The starting design was a 68-residue minibinder that laid two helices across its target, a methylated-DNA-[protein]-cysteine S-methyltransferase DNA binding domain-containing protein from sulfur-oxidizing symbionts.

Starting design: QSDEEEELYYYFMQNMYNKYAWMYDAIYWELLEEDDDDEDDEEALEEFERLMMEQMEATYRRYLARNQ

Target: MNYDLVVNTPVGKVGINLDGKQAFDVTLQPEANRAKTPAQHAWLKEWLDAYFEDASNWSVLPVSLSGTDYQQRVWNALRELGSGEVVTYGELAKTLGSGPRAIGQACRTNPCPLLVPCHRVVAANGRGGFHGHASGSWPQIKSWLLKHEGVEI

Here is the predicted structure of the unmutated complex.
Amino acid sequence: MNYDLVVNTPVGKVGINLDGKQAFDVTLQPEANRAKTPAQHAWLKEWLDAYFEDASNWSVLPVSLSGTDYQQRVWNALRELGSGEVVTYGELAKTLGSGPRAIGQACRTNPCPLLVPCHRVVAANGRGGFHGHASGSWPQIKSWLLKHEGVEI
Amino acid sequence: QSDEEEELYYYFMQNMYNKYAWMYDAIYWELLEEDDDDEDDEEALEEFERLMMEQMEATYRRYLARNQ
């Protein structure tokens, strides 16, 4: 699959598709993609490099997300979370007048992980219930990002 | 061409499926500890698959239409 931008990062390659300057698809560790930074997307590589150098360099980037009205409500709430900030599924659910299961479904379908920071939504009991993982799996990436942002879980 | 479009669609959808499948298992296990262990996993999976497919179709159309 082809991406407009592919950047090497500490969590593996990050592939991004854009419409103008709005990201609409972010894939972590995309298969069979070489790193590439066309000049028109250099600004986004610079953002990624700055964030991975120091998590405090994180900022809200423009995205154009397709989804249901409910998914959009959840994803917009995620974009209010800054680096080092976390909420539980239950807390976010209360804020949105919803349930934690529905929050999880919206997080699972996030088209732009990292840029729409679903990794900042955590279980109330921390990491309970993990029974296995593979190298480069989402739990490993999520843990890395949270530790990078100074979050102890 | 129809055959080339169908092949691109197939490979796109496989790649997107792998993207979303990563997050499903991890978030499922995180949510298993919430106050609802009587969760209907089959119904939740069907809902996820429906939402994921809608997401993947919308992303495919954006992928084709970008940079017009």

All structures and binding outcomes here were predicted, not measured. On binder helix 1, K19 and E30 formed salt bridges with target D25 and K142, while M23, Y24 and I27 gathered around target R108. Helix 2 set F48 against that same arginine, and T59, R62 and R66 against target F24. Each step made one or more swaps in the parent, the best design up to that point, and these were discarded unless noted.

The F12I/W22L variant's predicted affinity sank below the parent's. On helix 1, position 12 lost its contact with target M1, and L22 left target Q29 to graze G136, S137 and W138. Both smaller side chains may have covered the surface less well, but their effects were not separated.

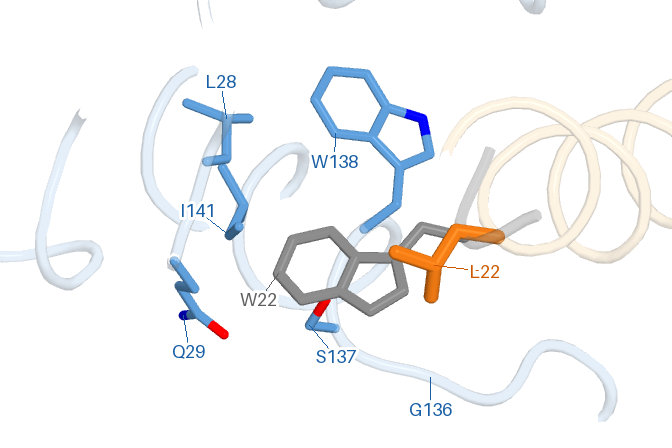
W22L near target Q29 and W138, with the old side chain gray, the new one orange and target residues blue. Here and below, any dashes link polar atoms that lie close in one sampled model; only those that persist from model to model count as bonds in the text.

The computed outcome of E39H with R66L was a gain in binding. Loop position 39 only brushed target R101 before and after. On helix 2, L66 gave up arginine's polar bonds to target D4 and N17 and rested against target D19 and F24. Leucine may suit that aromatic neighbour, though neither swap was tested alone. Both were carried forward.

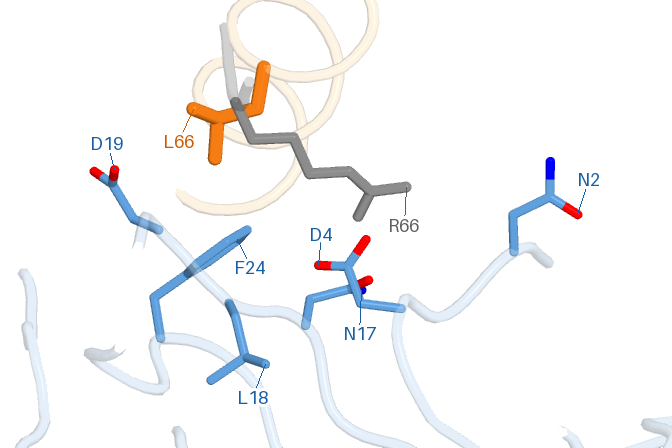
R66L with target D4, N17, D19 and F24.

With Y20N, W22Y and Y24T in place, the target was predicted to be engaged far worse than by the parent. The original rings had touched target T109, G136, S137 and R108, whereas the variant could not be placed reliably. Lost aromatic packing on helix 1 was a plausible cause.

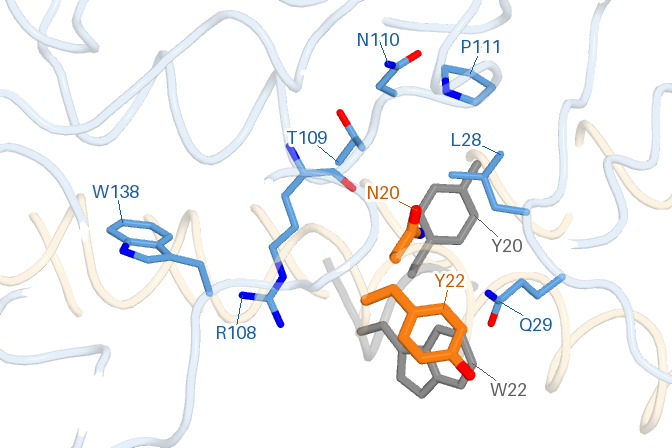
W22Y and Y20N near target R108, T109 and W138.

With Y24H in place, modelled binding was weaker than for the parent. Histidine still met target R108, but binder M23 no longer did. The smaller ring probably offered the arginine a poorer platform.

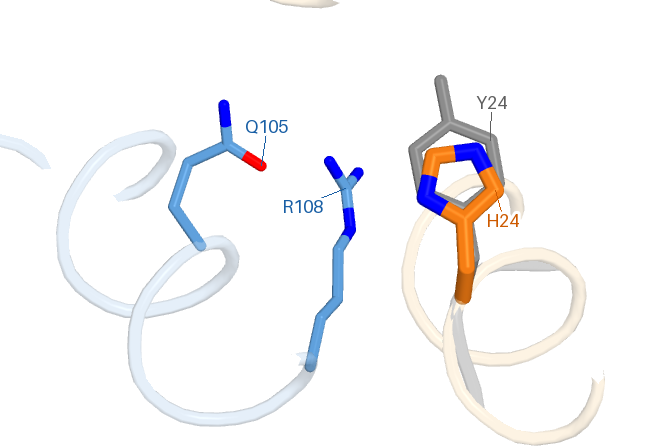
Y24H beside target Q105 and R108.

T59N was a predicted loss for binding. On helix 2, threonine had lain against target F24 and D25, and asparagine kept only F24. The site appeared to prefer the compact, methyl-bearing side chain to an amide.

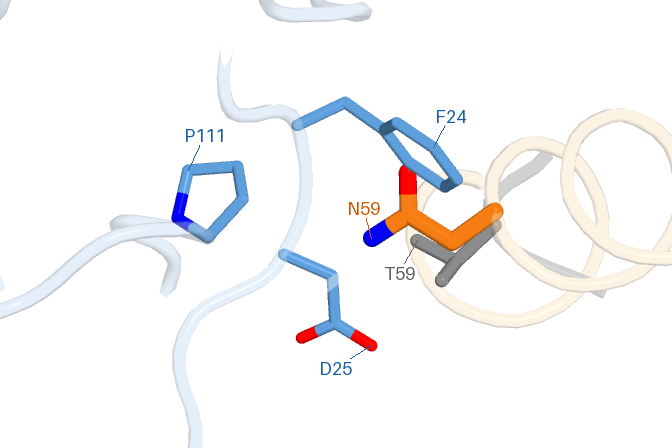
T59N with target F24, D25 and P111.

The E47D/Y63L variant, modelled with the target, was seemingly a weaker binder. D47 lost a marginal contact with target Q105. L63, lacking a hydroxyl, gave up the hydrogen bond to target N2 and settled on target N17 and F24. Either helix 2 swap could have been responsible.

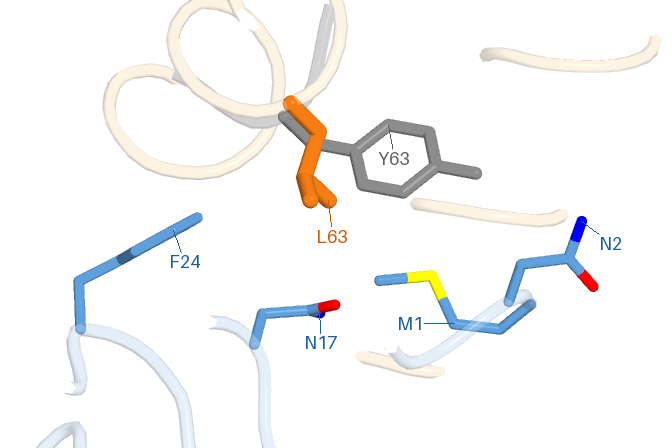
Y63L among target M1, N2, N17 and F24.

The R62V variant's expected affinity fell below the parent's. Arginine had touched target D19 and F24 and hydrogen-bonded to target S64 and S66. Valine, short and nonpolar, retained only F24, which suggested that the polar network mattered.

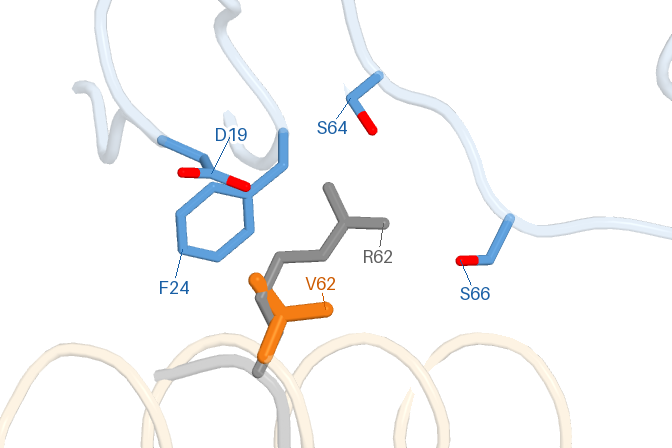
R62V with target D19, F24, S64 and S66.

The predicted outcome of Y24L was a large loss of binding. Leucine still touched target R108, and binder D35 and D41 even gained salt bridges to target R101, so the contacts did not explain the result. Given the milder loss with histidine, stacking of a flat ring on R108 may have been the missing feature.

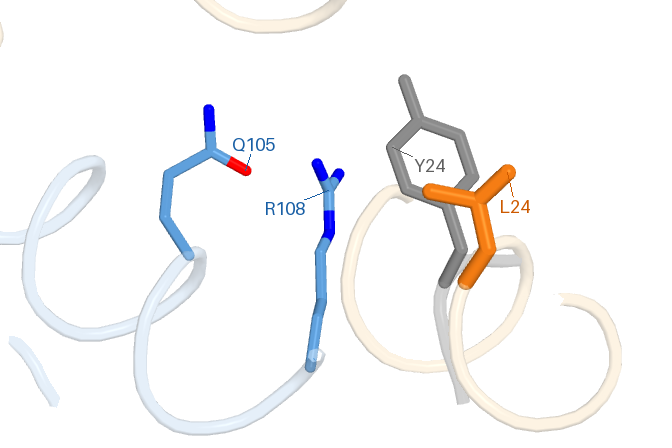
Y24L beside target Q105 and R108.

With L31F and R62K in place, the modelled target was engaged worse than by the parent. F31 kept leucine's contacts with target Y89 and P100 and added R101. K62 formed a salt bridge with target D19 and still bonded to the side chain of target S64, but lost that residue's backbone and target S66. Lysine may not match arginine's spread of hydrogen-bond donors, although L31F could also have contributed.

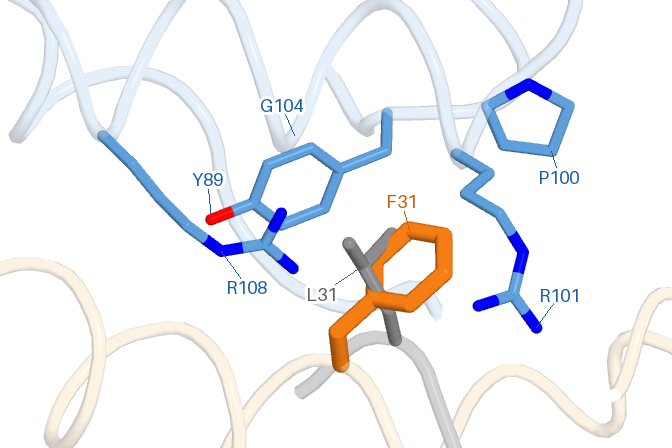
L31F near target Y89, P100 and R101.

With E30K and A58S in place, predicted binding was far weaker than for the parent. Reversing the charge at position 30 removed the salt bridge to target K142 and the hydrogen bond to target Y89, leaving the lysine against target A123, G128 and G129. Position 58 only skimmed target S66 in either form, making E30K the likelier, though unproven, cause.

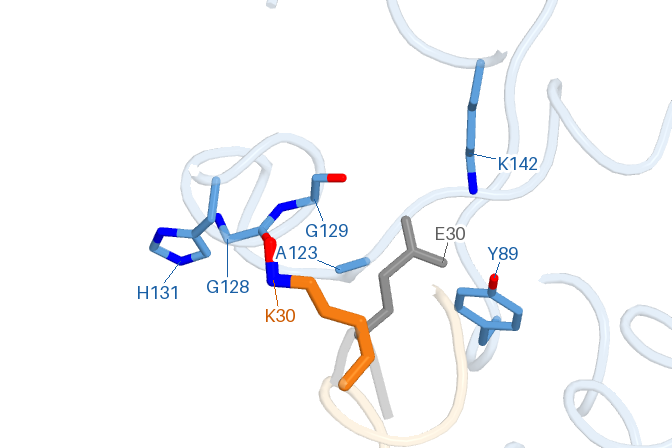
E30K with target Y89, G128 and K142.

W29N with A44T was a computed loss for binding. N29 lost tryptophan's contact with target G129, and position 44 lost its backbone hydrogen bond to target Q105. Either loss could have mattered.

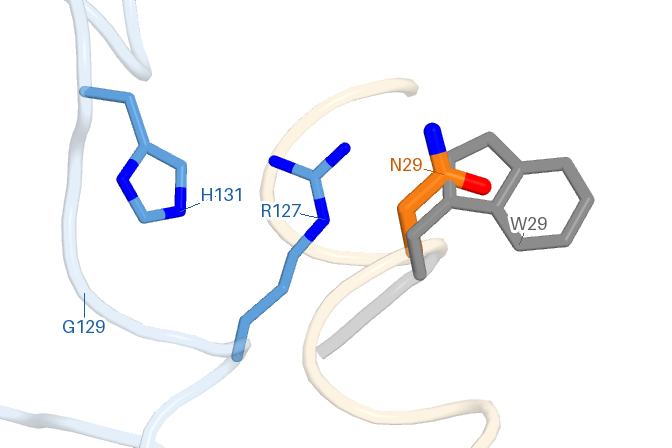
W29N near target R127, G129 and H131.

The F48Y variant, modelled in the complex, was seemingly no different as a binder. Tyrosine lay against target R108 and T109 as phenylalanine had, and its hydroxyl found no hydrogen-bond partner on the target.

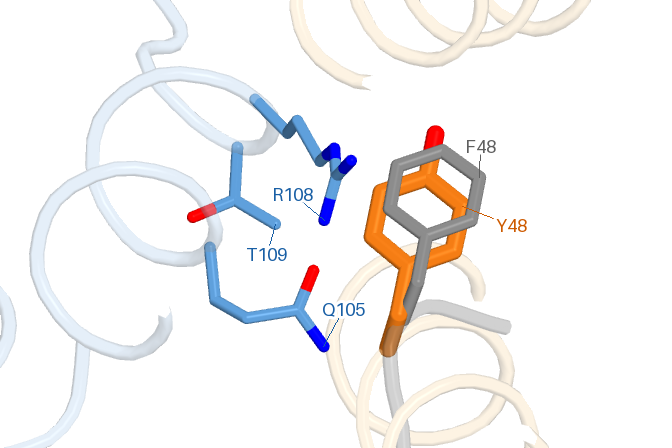
F48Y with target Q105, R108 and T109.

The R62D variant's predicted affinity sank far below the parent's. Arginine had bridged target D19, F24, S64 and S66, but with aspartate no dependable complex emerged. A short acid would probably fail to reach the serines and would repel target D19.

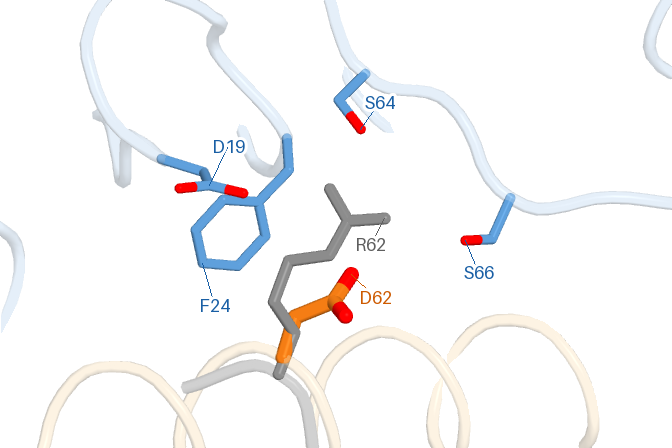
R62D near target D19, F24, S64 and S66.

The computed outcome of A26G, E33L and F48M was no real change in binding. G26 lost most of alanine's contact with target W138 and P139, and L33 lost a hydrogen bond to target N125. M48 traded target R108 and T109 for a patch formed by target Y70, Q71, A102, Q105 and A106. Gains and losses may have cancelled.

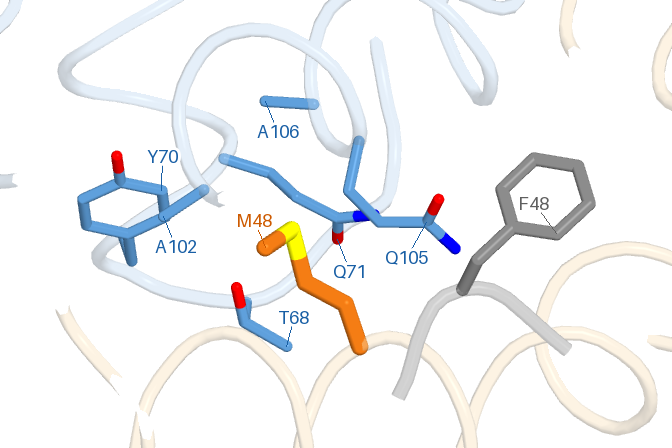
F48M near target Y70, Q71 and Q105, with the old binder laid onto the new pose.

With K19R in place, the target was predicted to be engaged less well than by the parent. Arginine kept the salt bridge to target D25, but exchanged lysine's hydrogen bonds with the backbone of target V26 and P111 for one with target T27. Charge alone seemed insufficient, and lysine's compact tip probably fitted the site better.

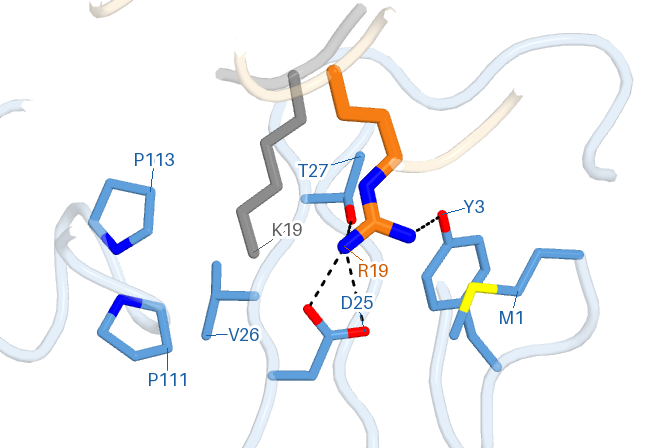
K19R among target D25, V26, T27 and P111.

With W22M in place, modelled binding was stronger than for the parent. Tryptophan had rested on target G136 and S137, whereas methionine reached target W138, whose ring may suit a flexible, sulfur-bearing chain. Earlier along helix 1, Y11, F12 and N15 found new contacts with target A32, N2 and P30. The swap was carried forward.

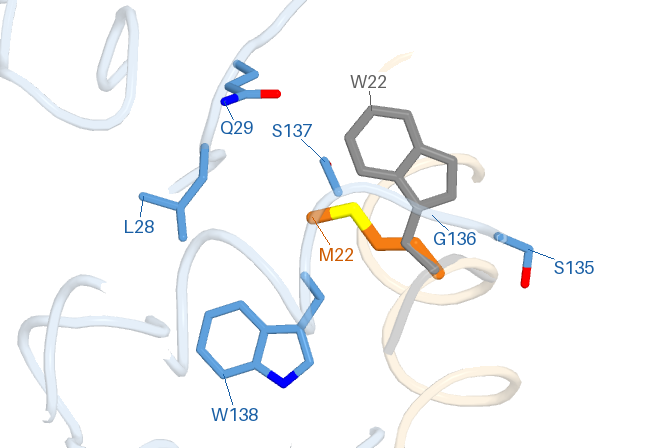
W22M beside target G136, S137 and W138.

K19M, E30Q and E47A together were a large predicted loss for binding. M19 lost the salt bridge to target D25 and the hydrogen bonds to the target backbone. Q30 still hydrogen-bonded to target Y89 and K142, but without a charge pair, and A47 lost a hydrogen bond to target Q105. Removing both salt bridges was a likely cause, though no swap was isolated.

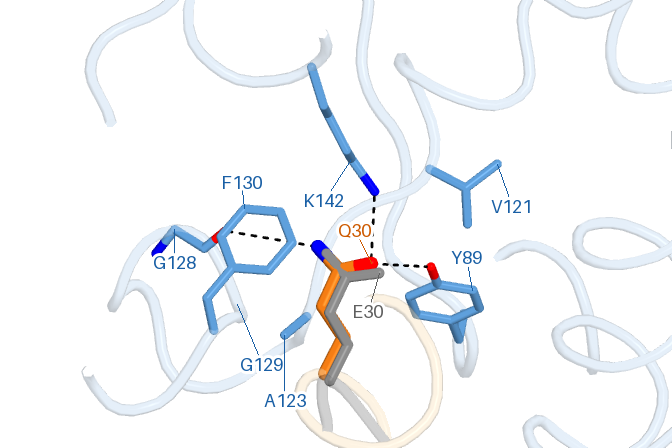
E30Q with target Y89, G129, F130 and K142.

The Y11D/E33D/R61Q variant, modelled with the target, was seemingly a stronger binder. D11 stayed against target A32, and position 61 had no lasting target contact in either form. In the loop, E33 had only grazed target N125, while the shorter D33 hydrogen-bonded to it and touched target F130. This was the clearest change among the swapped residues, but the credit could not be divided. All three swaps were kept.

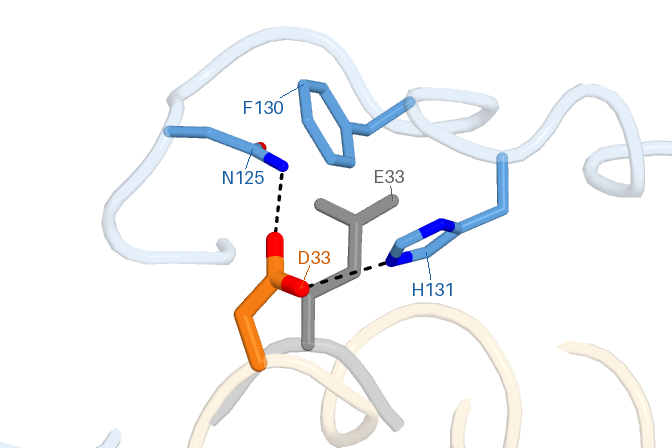
E33D near target N125, F130 and H131.

That variant was the best overall. It carried Y11D, W22M, E33D, E39H, R61Q and R66L, had a confidently modelled interface, and was predicted to bind far better than the starting design.

Final design: QSDEEEELYYDFMQNMYNKYAMMYDAIYWELLDEDDDDHDDEEALEEFERLMMEQMEATYQRYLALNQ

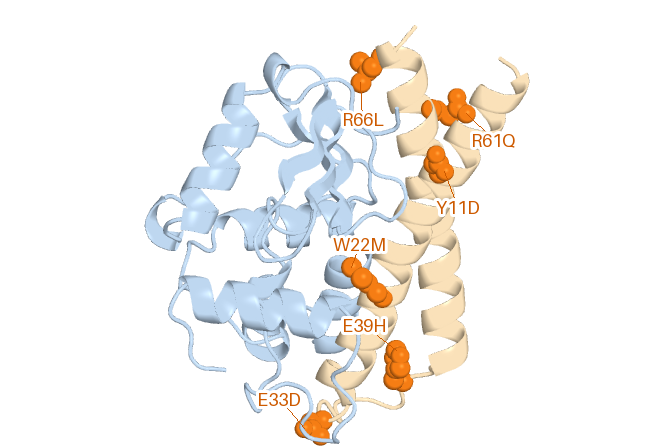
The whole final complex, with the target pale blue, the binder pale orange and side chains that differ from the start as orange spheres.

Overall, the predictions favored a binder with three charged anchors: lysine at 19 for target D25 and the nearby backbone, arginine at 62 for target D19, F24 and S64, and glutamate at 30 for target Y89 and K142, the last tested only in combined swaps. Between these, they favored tyrosine at 24 against target R108, methionine at 22 against target W138, and threonine at 59 against target F24 and D25. Binder D33 and L66 were supported only as parts of groups, while position 48 tolerated tyrosine and, alongside other swaps, methionine. The changes to avoid were reversing or neutralizing the anchor charges and removing the ring at 24. Even exchanging lysine for arginine at 19 lowered predicted binding, so this target appeared to need the right shape as well as the right charge.